# Editing a minibinder against a glutamate ligase domain

The target was a glutamate ligase domain-containing protein from Actinomycetes.

Target sequence: QFQLGDYPAPRTLGLSVPGRHWALTARAGLLAAGAGGADLDEIIQGLEGFGGVHRRFQFVGRENGVRVFDDYAHHPTEVRAVLGAAAALVEQEARDGARSRQGRVIVVFQPHLYSRTATFAAEFGAALSLADEVVVLDVYGAREKAMPGVNGALVAQAVTAPVHYQPDMSRVGRQVAGLALPGDVVITMGAGDVTMLGSQILDGLRARPQHGR

Starting minibinder, 63 residues: MKKIRVGGWEYDFEDGSLTFKPKNYPLKSKKEVEEWQKEKKEDREEIEKLVKEEKKKEKKKKQ

Here is the predicted structure of the unmutated complex.
Amino acid sequence: QFQLGDYPAPRTLGLSVPGRHWALTARAGLLAAGAGGADLDEIIQGLEGFGGVHRRFQFVGRENGVRVFDDYAHHPTEVRAVLGAAAALVEQEARDGARSRQGRVIVVFQPHLYSRTATFAAEFGAALSLADEVVVLDVYGAREKAMPGVNGALVAQAVTAPVHYQPDMSRVGRQVAGLALPGDVVITMGAGDVTMLGSQILDGLRARPQHGR
Amino acid sequence: MKKIRVGGWEYDFEDGSLTFKPKNYPLKSKKEVEEWQKEKKEDREEIEKLVKEEKKKEKKKKQ
């Protein structure tokens, strides 16, 4: 590119990023969380704990160009941080020319506990809206009694991205396989049995030559 | 292959899922966002009611 040689390079931000994934992940997470109004110090501390031994953003497998991850996030701040990191990943890959199209982030979120769902439905919706496609499952109640009007549709109500409320766990793998396209990142998210769906999703991707429509 | 639609909501009886696709209308003020959320909630309650009624009709057909 001839124009690049003629530009004076007045640097404004100091040093170029050395190429570590943590630096890119932290920057993208800060931008996404800032748009959501979160405290930057809390975001930084959450990102610094990301990827430890707690099965955070854990790779499960890849099929037909779709990557599946699993994360224990079950509080809106954690959901926001994980989805911000996923968004940064696919954005960086597009900038690096690694893919002909930018991948999307598809989240499969299981709300954990009826009481938490009722308290944080709006905040969950805002955090989940960082994804490109959102699948919300029924609430994992653990030992709590069901609360009238509190189910995954309450969370889906608060999402501003395309959202699917799927209360039937046996349908999730097929549904996600029908949504996903090569280059996409799928994240199963929650503290309940949603973690078991990663293999179901991979099976769905493997078994069907789906076009993701 | 039966589906019901109310506002931006769609229910698919074959897969048992409820889907929302956002409108492309720009929402400029906090009041407009609140009104949009109220409409979205009312539409969800209506589509859920219609889904229940349709499921009752299907049960009666089976006797």

All structures and changes in binding described here were computed, and none was checked by measurement.

The binder's third strand lay alongside a target strand, with Leu18 and Phe20 pairing backbone to backbone with target Tyr165 and Val163. Nearby, binder loop residues Asp15 and Pro22 reached the loops flanking that target strand. The binder's helix set Trp36 against target Thr160 and gathered Gln37, Lys40, Lys41 and Arg44 around target Gln157, itself in a helix.

## Round 1: p.Arg44Met

Binder Arg44 hydrogen-bonded to target Gln157. Predicted affinity following p.Arg44Met turned out far lower than that of the starting design, which was retained. Methionine rested against target Ala153 and Gln157 without the hydrogen bond, suggesting that nonpolar contact was a poor substitute for it.

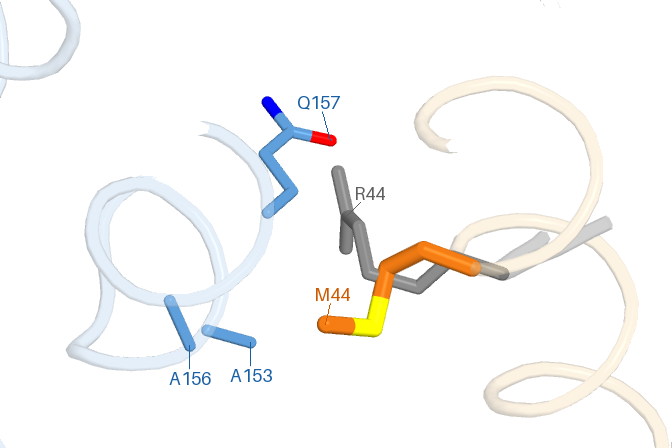
The p.Arg44Met site, with the old side chain in gray, the new one in orange, and target Ala153, Ala156 and Gln157 in blue. Here and below, any dashes link polar atoms that lie close in one sampled model; the text goes by what most predictions agree on, which may be fewer bonds.

## Round 2: p.Lys40Phe

Binder Lys40 lay against target Gln157 and hydrogen-bonded to the backbone of Gln157 and Val159. Compared with the starting design, p.Lys40Phe was predicted to reduce affinity sharply. The variant could not be placed reliably. An aromatic ring cannot donate lysine's hydrogen bonds, which may explain the loss.

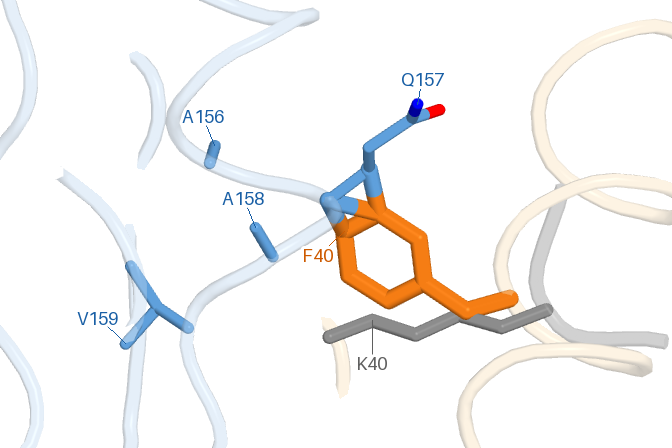
The p.Lys40Phe site beside target Ala156, Gln157, Ala158 and Val159.

## Round 3: p.Lys40Gln

The same backbone-binding lysine became a neutral amide. In comparison to the starting design, the binder carrying p.Lys40Gln showed a large loss of predicted affinity. Its pose was also uncertain. Since glutamine can donate hydrogen bonds, lysine's charge or reach probably mattered too.

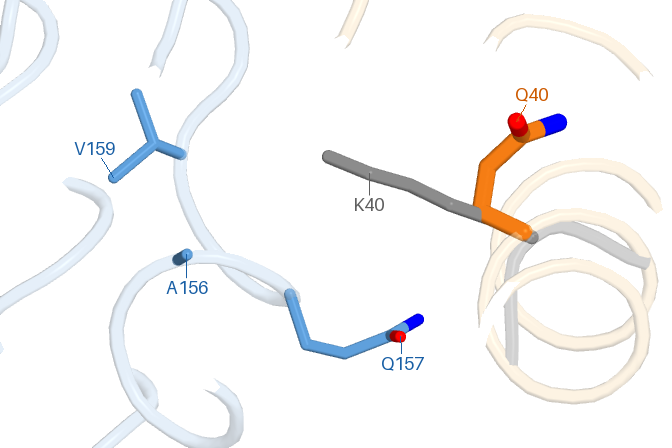
The p.Lys40Gln variant laid onto the earlier design's pose, with target Ala156, Gln157 and Val159.

## Round 4: p.Phe20Val

Binder Phe20 paired through its backbone with target Val163. In a word, the prediction for p.Phe20Val was worse, and by a wide margin. No dependable pose emerged. Valine retains the same backbone groups, so the ring may have helped hold the binder's own strand in position.

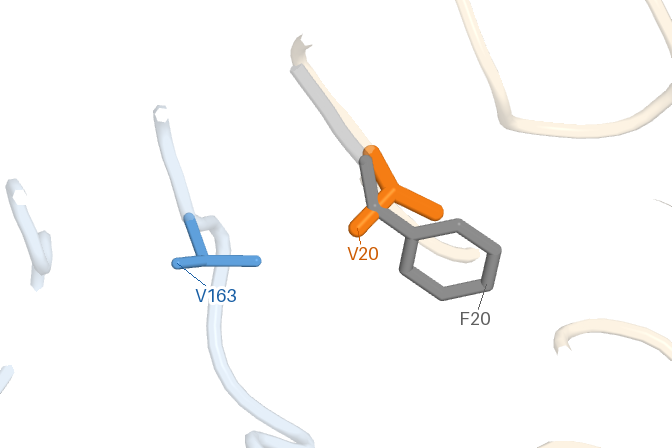
The p.Phe20Val site beside target Val163.

## Round 5: p.Trp9Ala/p.Leu18Ala/p.Thr19Val/p.Pro22Ser

Binder Trp9 touched target Gln157, Leu18 paired with and leaned on target Tyr165, Thr19 hydrogen-bonded to target His164, and Pro22 met target Ala161 and Pro162. Computed affinity following the four edits fell far below that of the starting design. The binding geometry was unresolved. Losing nonpolar bulk, a hydroxyl and proline's rigidity could each have contributed, but their effects could not be separated.

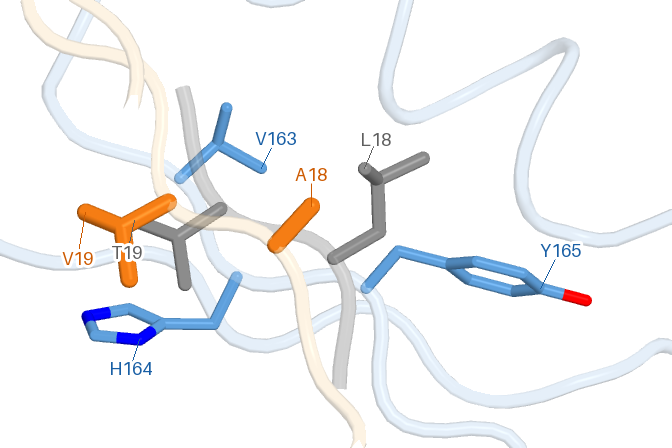
The p.Leu18Ala/p.Thr19Val sites along target Val163, His164 and Tyr165.

## Round 6: p.Arg44Ile

A branched hydrocarbon replaced binder Arg44, the hydrogen-bond partner of target Gln157. Relative to the starting design, p.Arg44Ile was predicted to reduce affinity greatly. Isoleucine touched Gln157 without bonding to it. Binder Asp15, Ser17 and Tyr25 gained contacts with target Arg171, Gln166 and Thr160, respectively, but these apparently could not compensate.

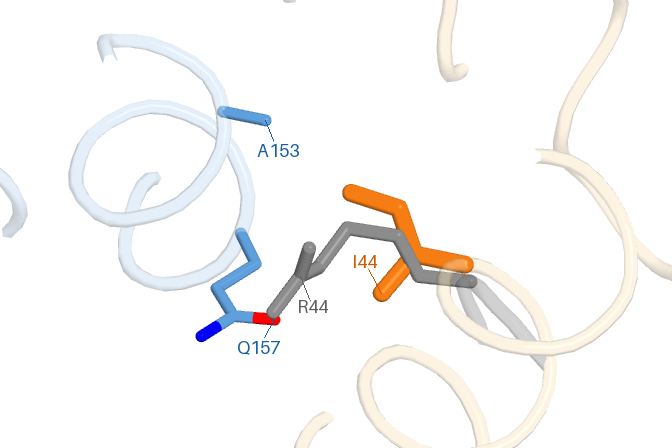
The p.Arg44Ile site beside target Ala153 and Gln157.

## Round 7: p.Asp15Lys

Binder Asp15 used its backbone to hydrogen-bond to target Gln166. Against the starting design, the binder carrying p.Asp15Lys showed a loss of modelled affinity. The backbone kept that bond and also reached target Arg171, while binder Leu18 stopped packing against target Tyr165. A positive charge was plausibly unwelcome near target Arg171 and Arg174.

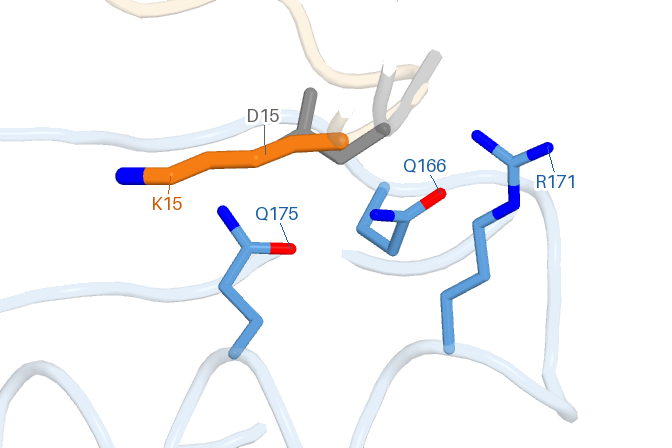
The p.Asp15Lys site with target Gln166, Arg171 and Gln175.

## Round 8: p.Leu27Arg

Binder Leu27 sat in a loop with no persistent target contact. The one-word prediction for p.Leu27Arg was better, and this variant replaced the start as the best design so far. Arginine made no lasting contact either, so the interface contacts did not explain the gain.

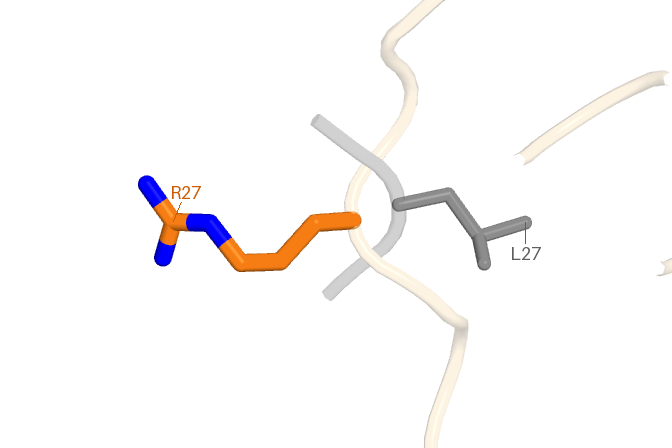
The p.Leu27Arg site, with no target residue near enough to draw.

## Round 9: p.Lys41Leu

In the best design so far, binder Lys41 only grazed target Gln157. Predicted affinity following p.Lys41Leu turned out higher, and the edit was kept. Leucine settled against Gln157, and binder Lys40 gained a hydrogen bond to the backbone of target Ala156. A less flexible, helix-friendly side chain may have tightened this patch.

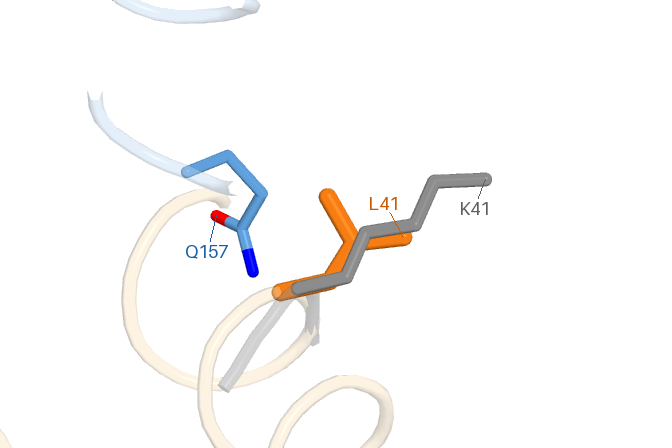
The p.Lys41Leu site beside target Gln157.

## Round 10: p.Pro22Phe

Binder Pro22 nestled against target Ala161 and Pro162. Compared with the best design so far, p.Pro22Phe was predicted to reduce affinity and was dropped. Despite its size, phenylalanine only skimmed target Thr160, Ala161 and Pro162. Proline's compact ring seemed to fit this loop more closely.

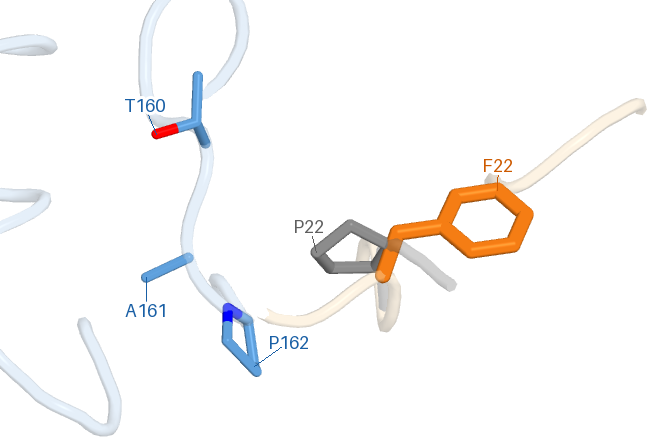
The p.Pro22Phe site with target Thr160, Ala161 and Pro162.

## Round 11: p.Asp15Leu

Binder Asp15 still bonded to target Gln166 through its backbone. In comparison to the best design so far, the binder carrying p.Asp15Leu showed a gain in predicted affinity and was carried forward.

Leucine preserved the bond and lay against target Arg174. Binder Glu14 formed a salt bridge with that arginine, while binder Ser17 touched target Gln166 and hydrogen-bonded to target Gln175. Lysine had also removed the negative charge, so the benefit probably came from an uncharged side chain that could pack along arginine without repulsion.

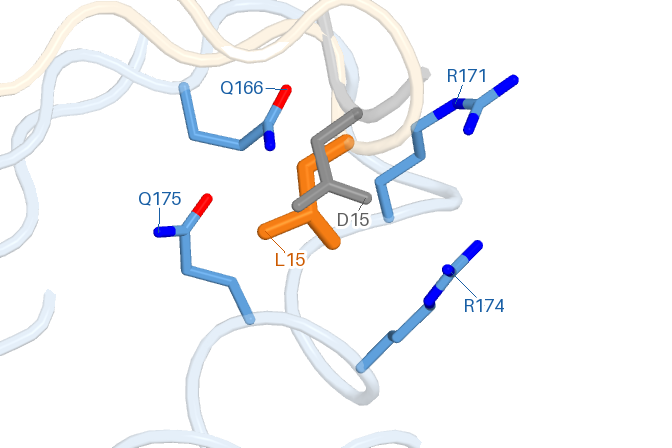
The p.Asp15Leu site with target Gln166, Arg171, Arg174 and Gln175.

## Round 12: p.Arg44Ile

Binder Arg44 now touched target Ala153 and Gln157, hydrogen-bonding to the latter and to the former's backbone. Summed up briefly, p.Arg44Ile was predicted to be far worse than the best design so far and was discarded. Isoleucine met only Ala153. Binder Trp9 and Leu18 gained packing, but Pro22 and Trp36 lost contacts with the target loop, suggesting that arginine helped seat the wider interface.

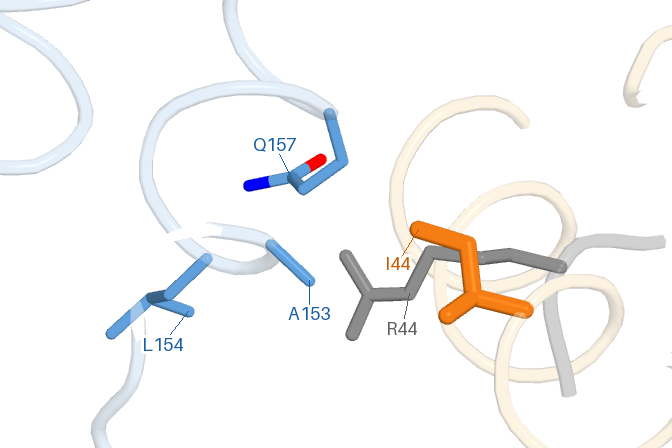
The p.Arg44Ile site with target Ala153, Leu154 and Gln157.

## Round 13: p.Glu14Leu/p.Trp36Ile/p.Arg44Met/p.Glu48Arg

Binder Glu14 bonded to target Arg171 and Arg174, Trp36 covered target Thr160, Arg44 held target Ala153 and Gln157, and Glu48 brushed target Ala153. Modelled affinity following these edits turned out far lower than for the best design so far, and none was kept.

Leu14 retained the backbone bond to target Arg171 but lost the salt bridge, Ile36 lost steady contact, and Met44 packed without hydrogen bonds. Arg48 made only glancing contact. Binder Gln37 and Lys40 also lost hydrogen bonding. Round 1 made Met44 a suspect, although its share here was not isolated.

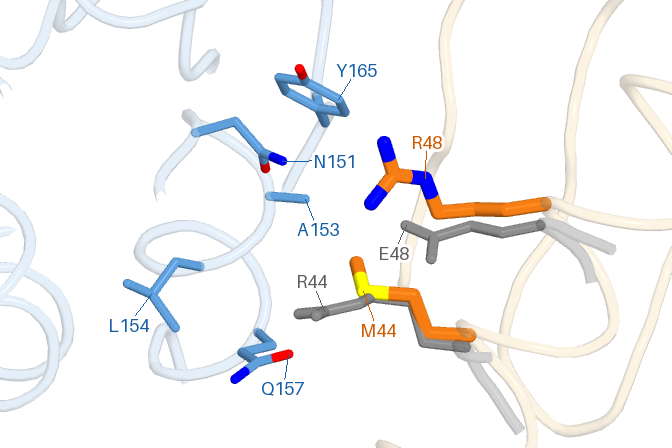
The p.Arg44Met/p.Glu48Arg sites with target Asn151, Ala153, Leu154, Gln157 and Tyr165.

## Round 14: p.Tyr25Val/p.Lys28Asp/p.Val33Phe/p.Glu46Lys

Binder loop residues Tyr25 and Lys28 and helix residues Val33 and Glu46 all lacked consistent target contact. Together, the edits were predicted to enhance affinity over the best design so far, and all were kept. Val25 and Phe33 closed around target Thr160, joined by binder Pro22, while Asp28 and Lys46 stayed out of regular contact. Fuller burial of Thr160 was a plausible cause, though no single edit could be credited.

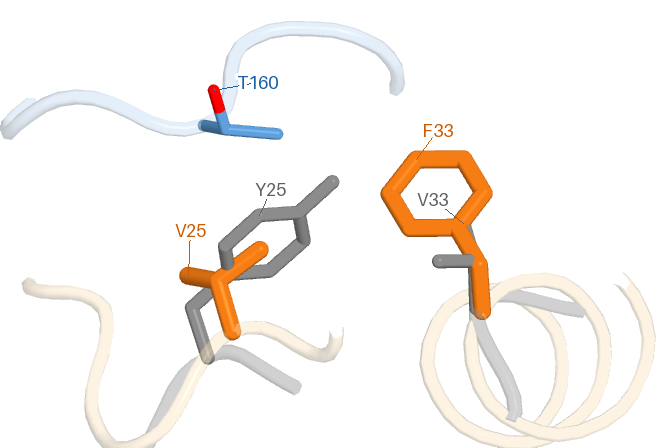
The p.Tyr25Val/p.Val33Phe sites around target Thr160.

## Round 15: p.Gln37Phe

Binder Gln37 hydrogen-bonded to target Gln157 through both backbone and side chain. Next to the best design so far, the binder carrying p.Gln37Phe showed a steep loss of computed affinity and was set aside. The ring pressed against target Gln157 and Ala158 without those bonds, and binder Lys40 lost its bond to target Ala156. Packing again appeared unable to replace polar contacts here.

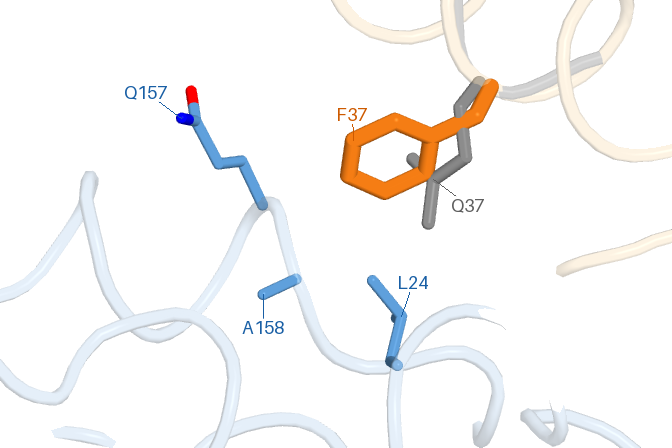
The p.Gln37Phe site, with the old binder laid onto the new pose, beside target Leu24, Gln157 and Ala158.

## Round 16: p.Leu41Tyr

Binder Leu41 rested against target Gln157. In a word, the predicted effect of p.Leu41Tyr was neutral, so the best design so far kept leucine. Tyrosine made the same contact, suggesting room for a larger side chain. Binder Arg44 lost its bond to the backbone of target Ala153, which may therefore be dispensable.

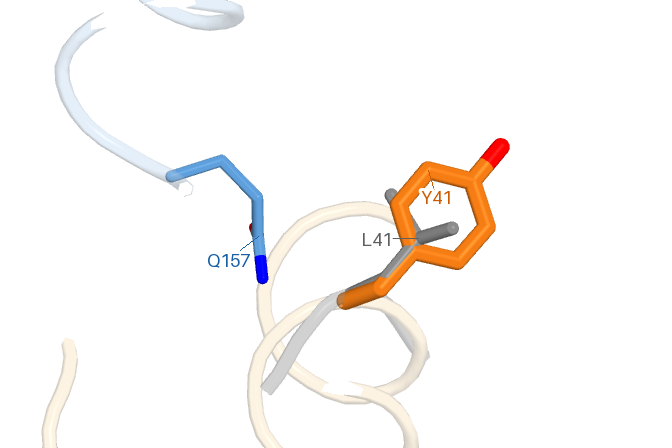
The p.Leu41Tyr site beside target Gln157.

## Round 17: p.Arg44Phe

In the best design so far, binder Arg44 still bonded to target Ala153 and Gln157. Predicted affinity following p.Arg44Phe turned out much lower, and arginine stayed. The ring touched both residues but bonded to neither. Binder Gln37 also lost its bonds to target Gln157, and binder Val25 left target Thr160, consistent with disruption spreading from this site.

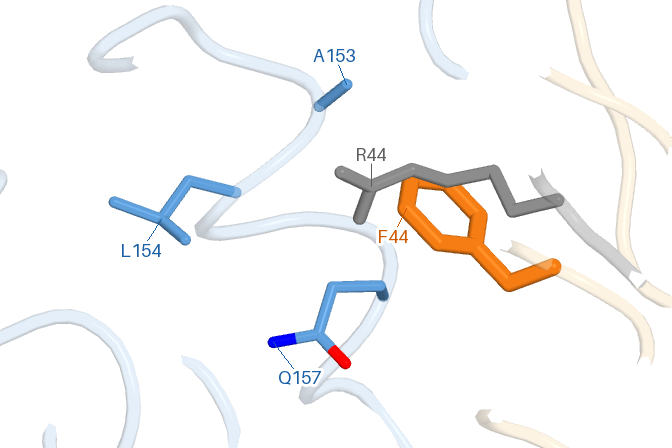
The p.Arg44Phe site with target Ala153, Leu154 and Gln157.

## Round 18: p.Pro22Gly

Binder Pro22 lay across target Thr160, Ala161 and Pro162. Compared with the best design so far, p.Pro22Gly was predicted to reduce affinity severely and was not adopted. Glycine held no stable contact, the binder shifted, and its Gln37 lost the side-chain bond to target Gln157. Lost packing and a looser loop probably both contributed.

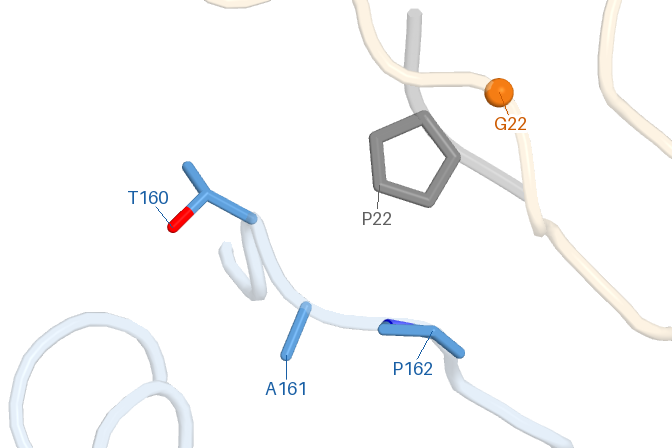
The p.Pro22Gly site with target Thr160, Ala161 and Pro162.

## The final design

The overall best came from round 14 and carried p.Asp15Leu/p.Tyr25Val/p.Leu27Arg/p.Lys28Asp/p.Val33Phe/p.Lys41Leu/p.Glu46Lys. It was predicted to bind far better than the start, and its interface was modelled with confidence.

Final sequence: MKKIRVGGWEYDFELGSLTFKPKNVPRDSKKEFEEWQKEKLEDREKIEKLVKEEKKKEKKKKQ

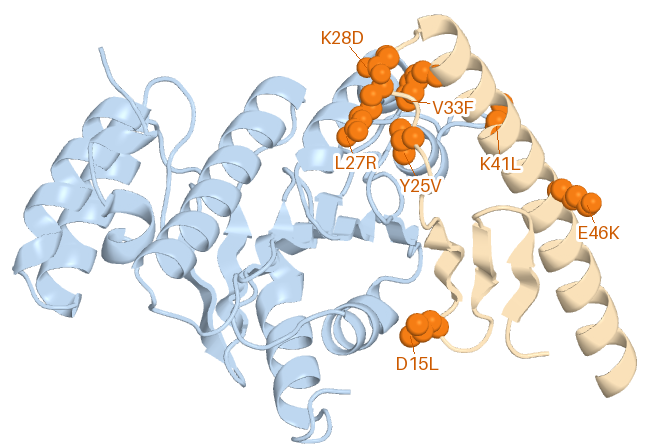
The whole final complex, with the target pale blue, the binder pale orange and side chains that differ from the start as orange spheres.

## What this target wants from a binder

The predictions favored hydrogen-bonding side chains around target Gln157: glutamine at binder position 37, arginine at 44, and lysine at 40 to reach the target backbone. Nonpolar replacements at these positions fared badly, as did glutamine at 40. Neighboring position 41 suited packing by leucine or tyrosine.

They also favored keeping binder Leu18, Thr19 and Phe20 along target Val163 to Tyr165, although only Phe20 was tested alone. At the target loop from Thr160 to Pro162, the preferred arrangement was binder Pro22 together with nonpolar Val25, Phe33 and Trp36, the last three supported only by combined edits. Near target Arg174, the models preferred leucine at binder position 15, beside a salt-bridging Glu14.

The changes to avoid, according to the predictions, were lysine at binder position 15, valine at 20, a bulky or flexible replacement for Pro22, and any trade of the hydrogen bonds around target Gln157 for hydrophobic contact alone.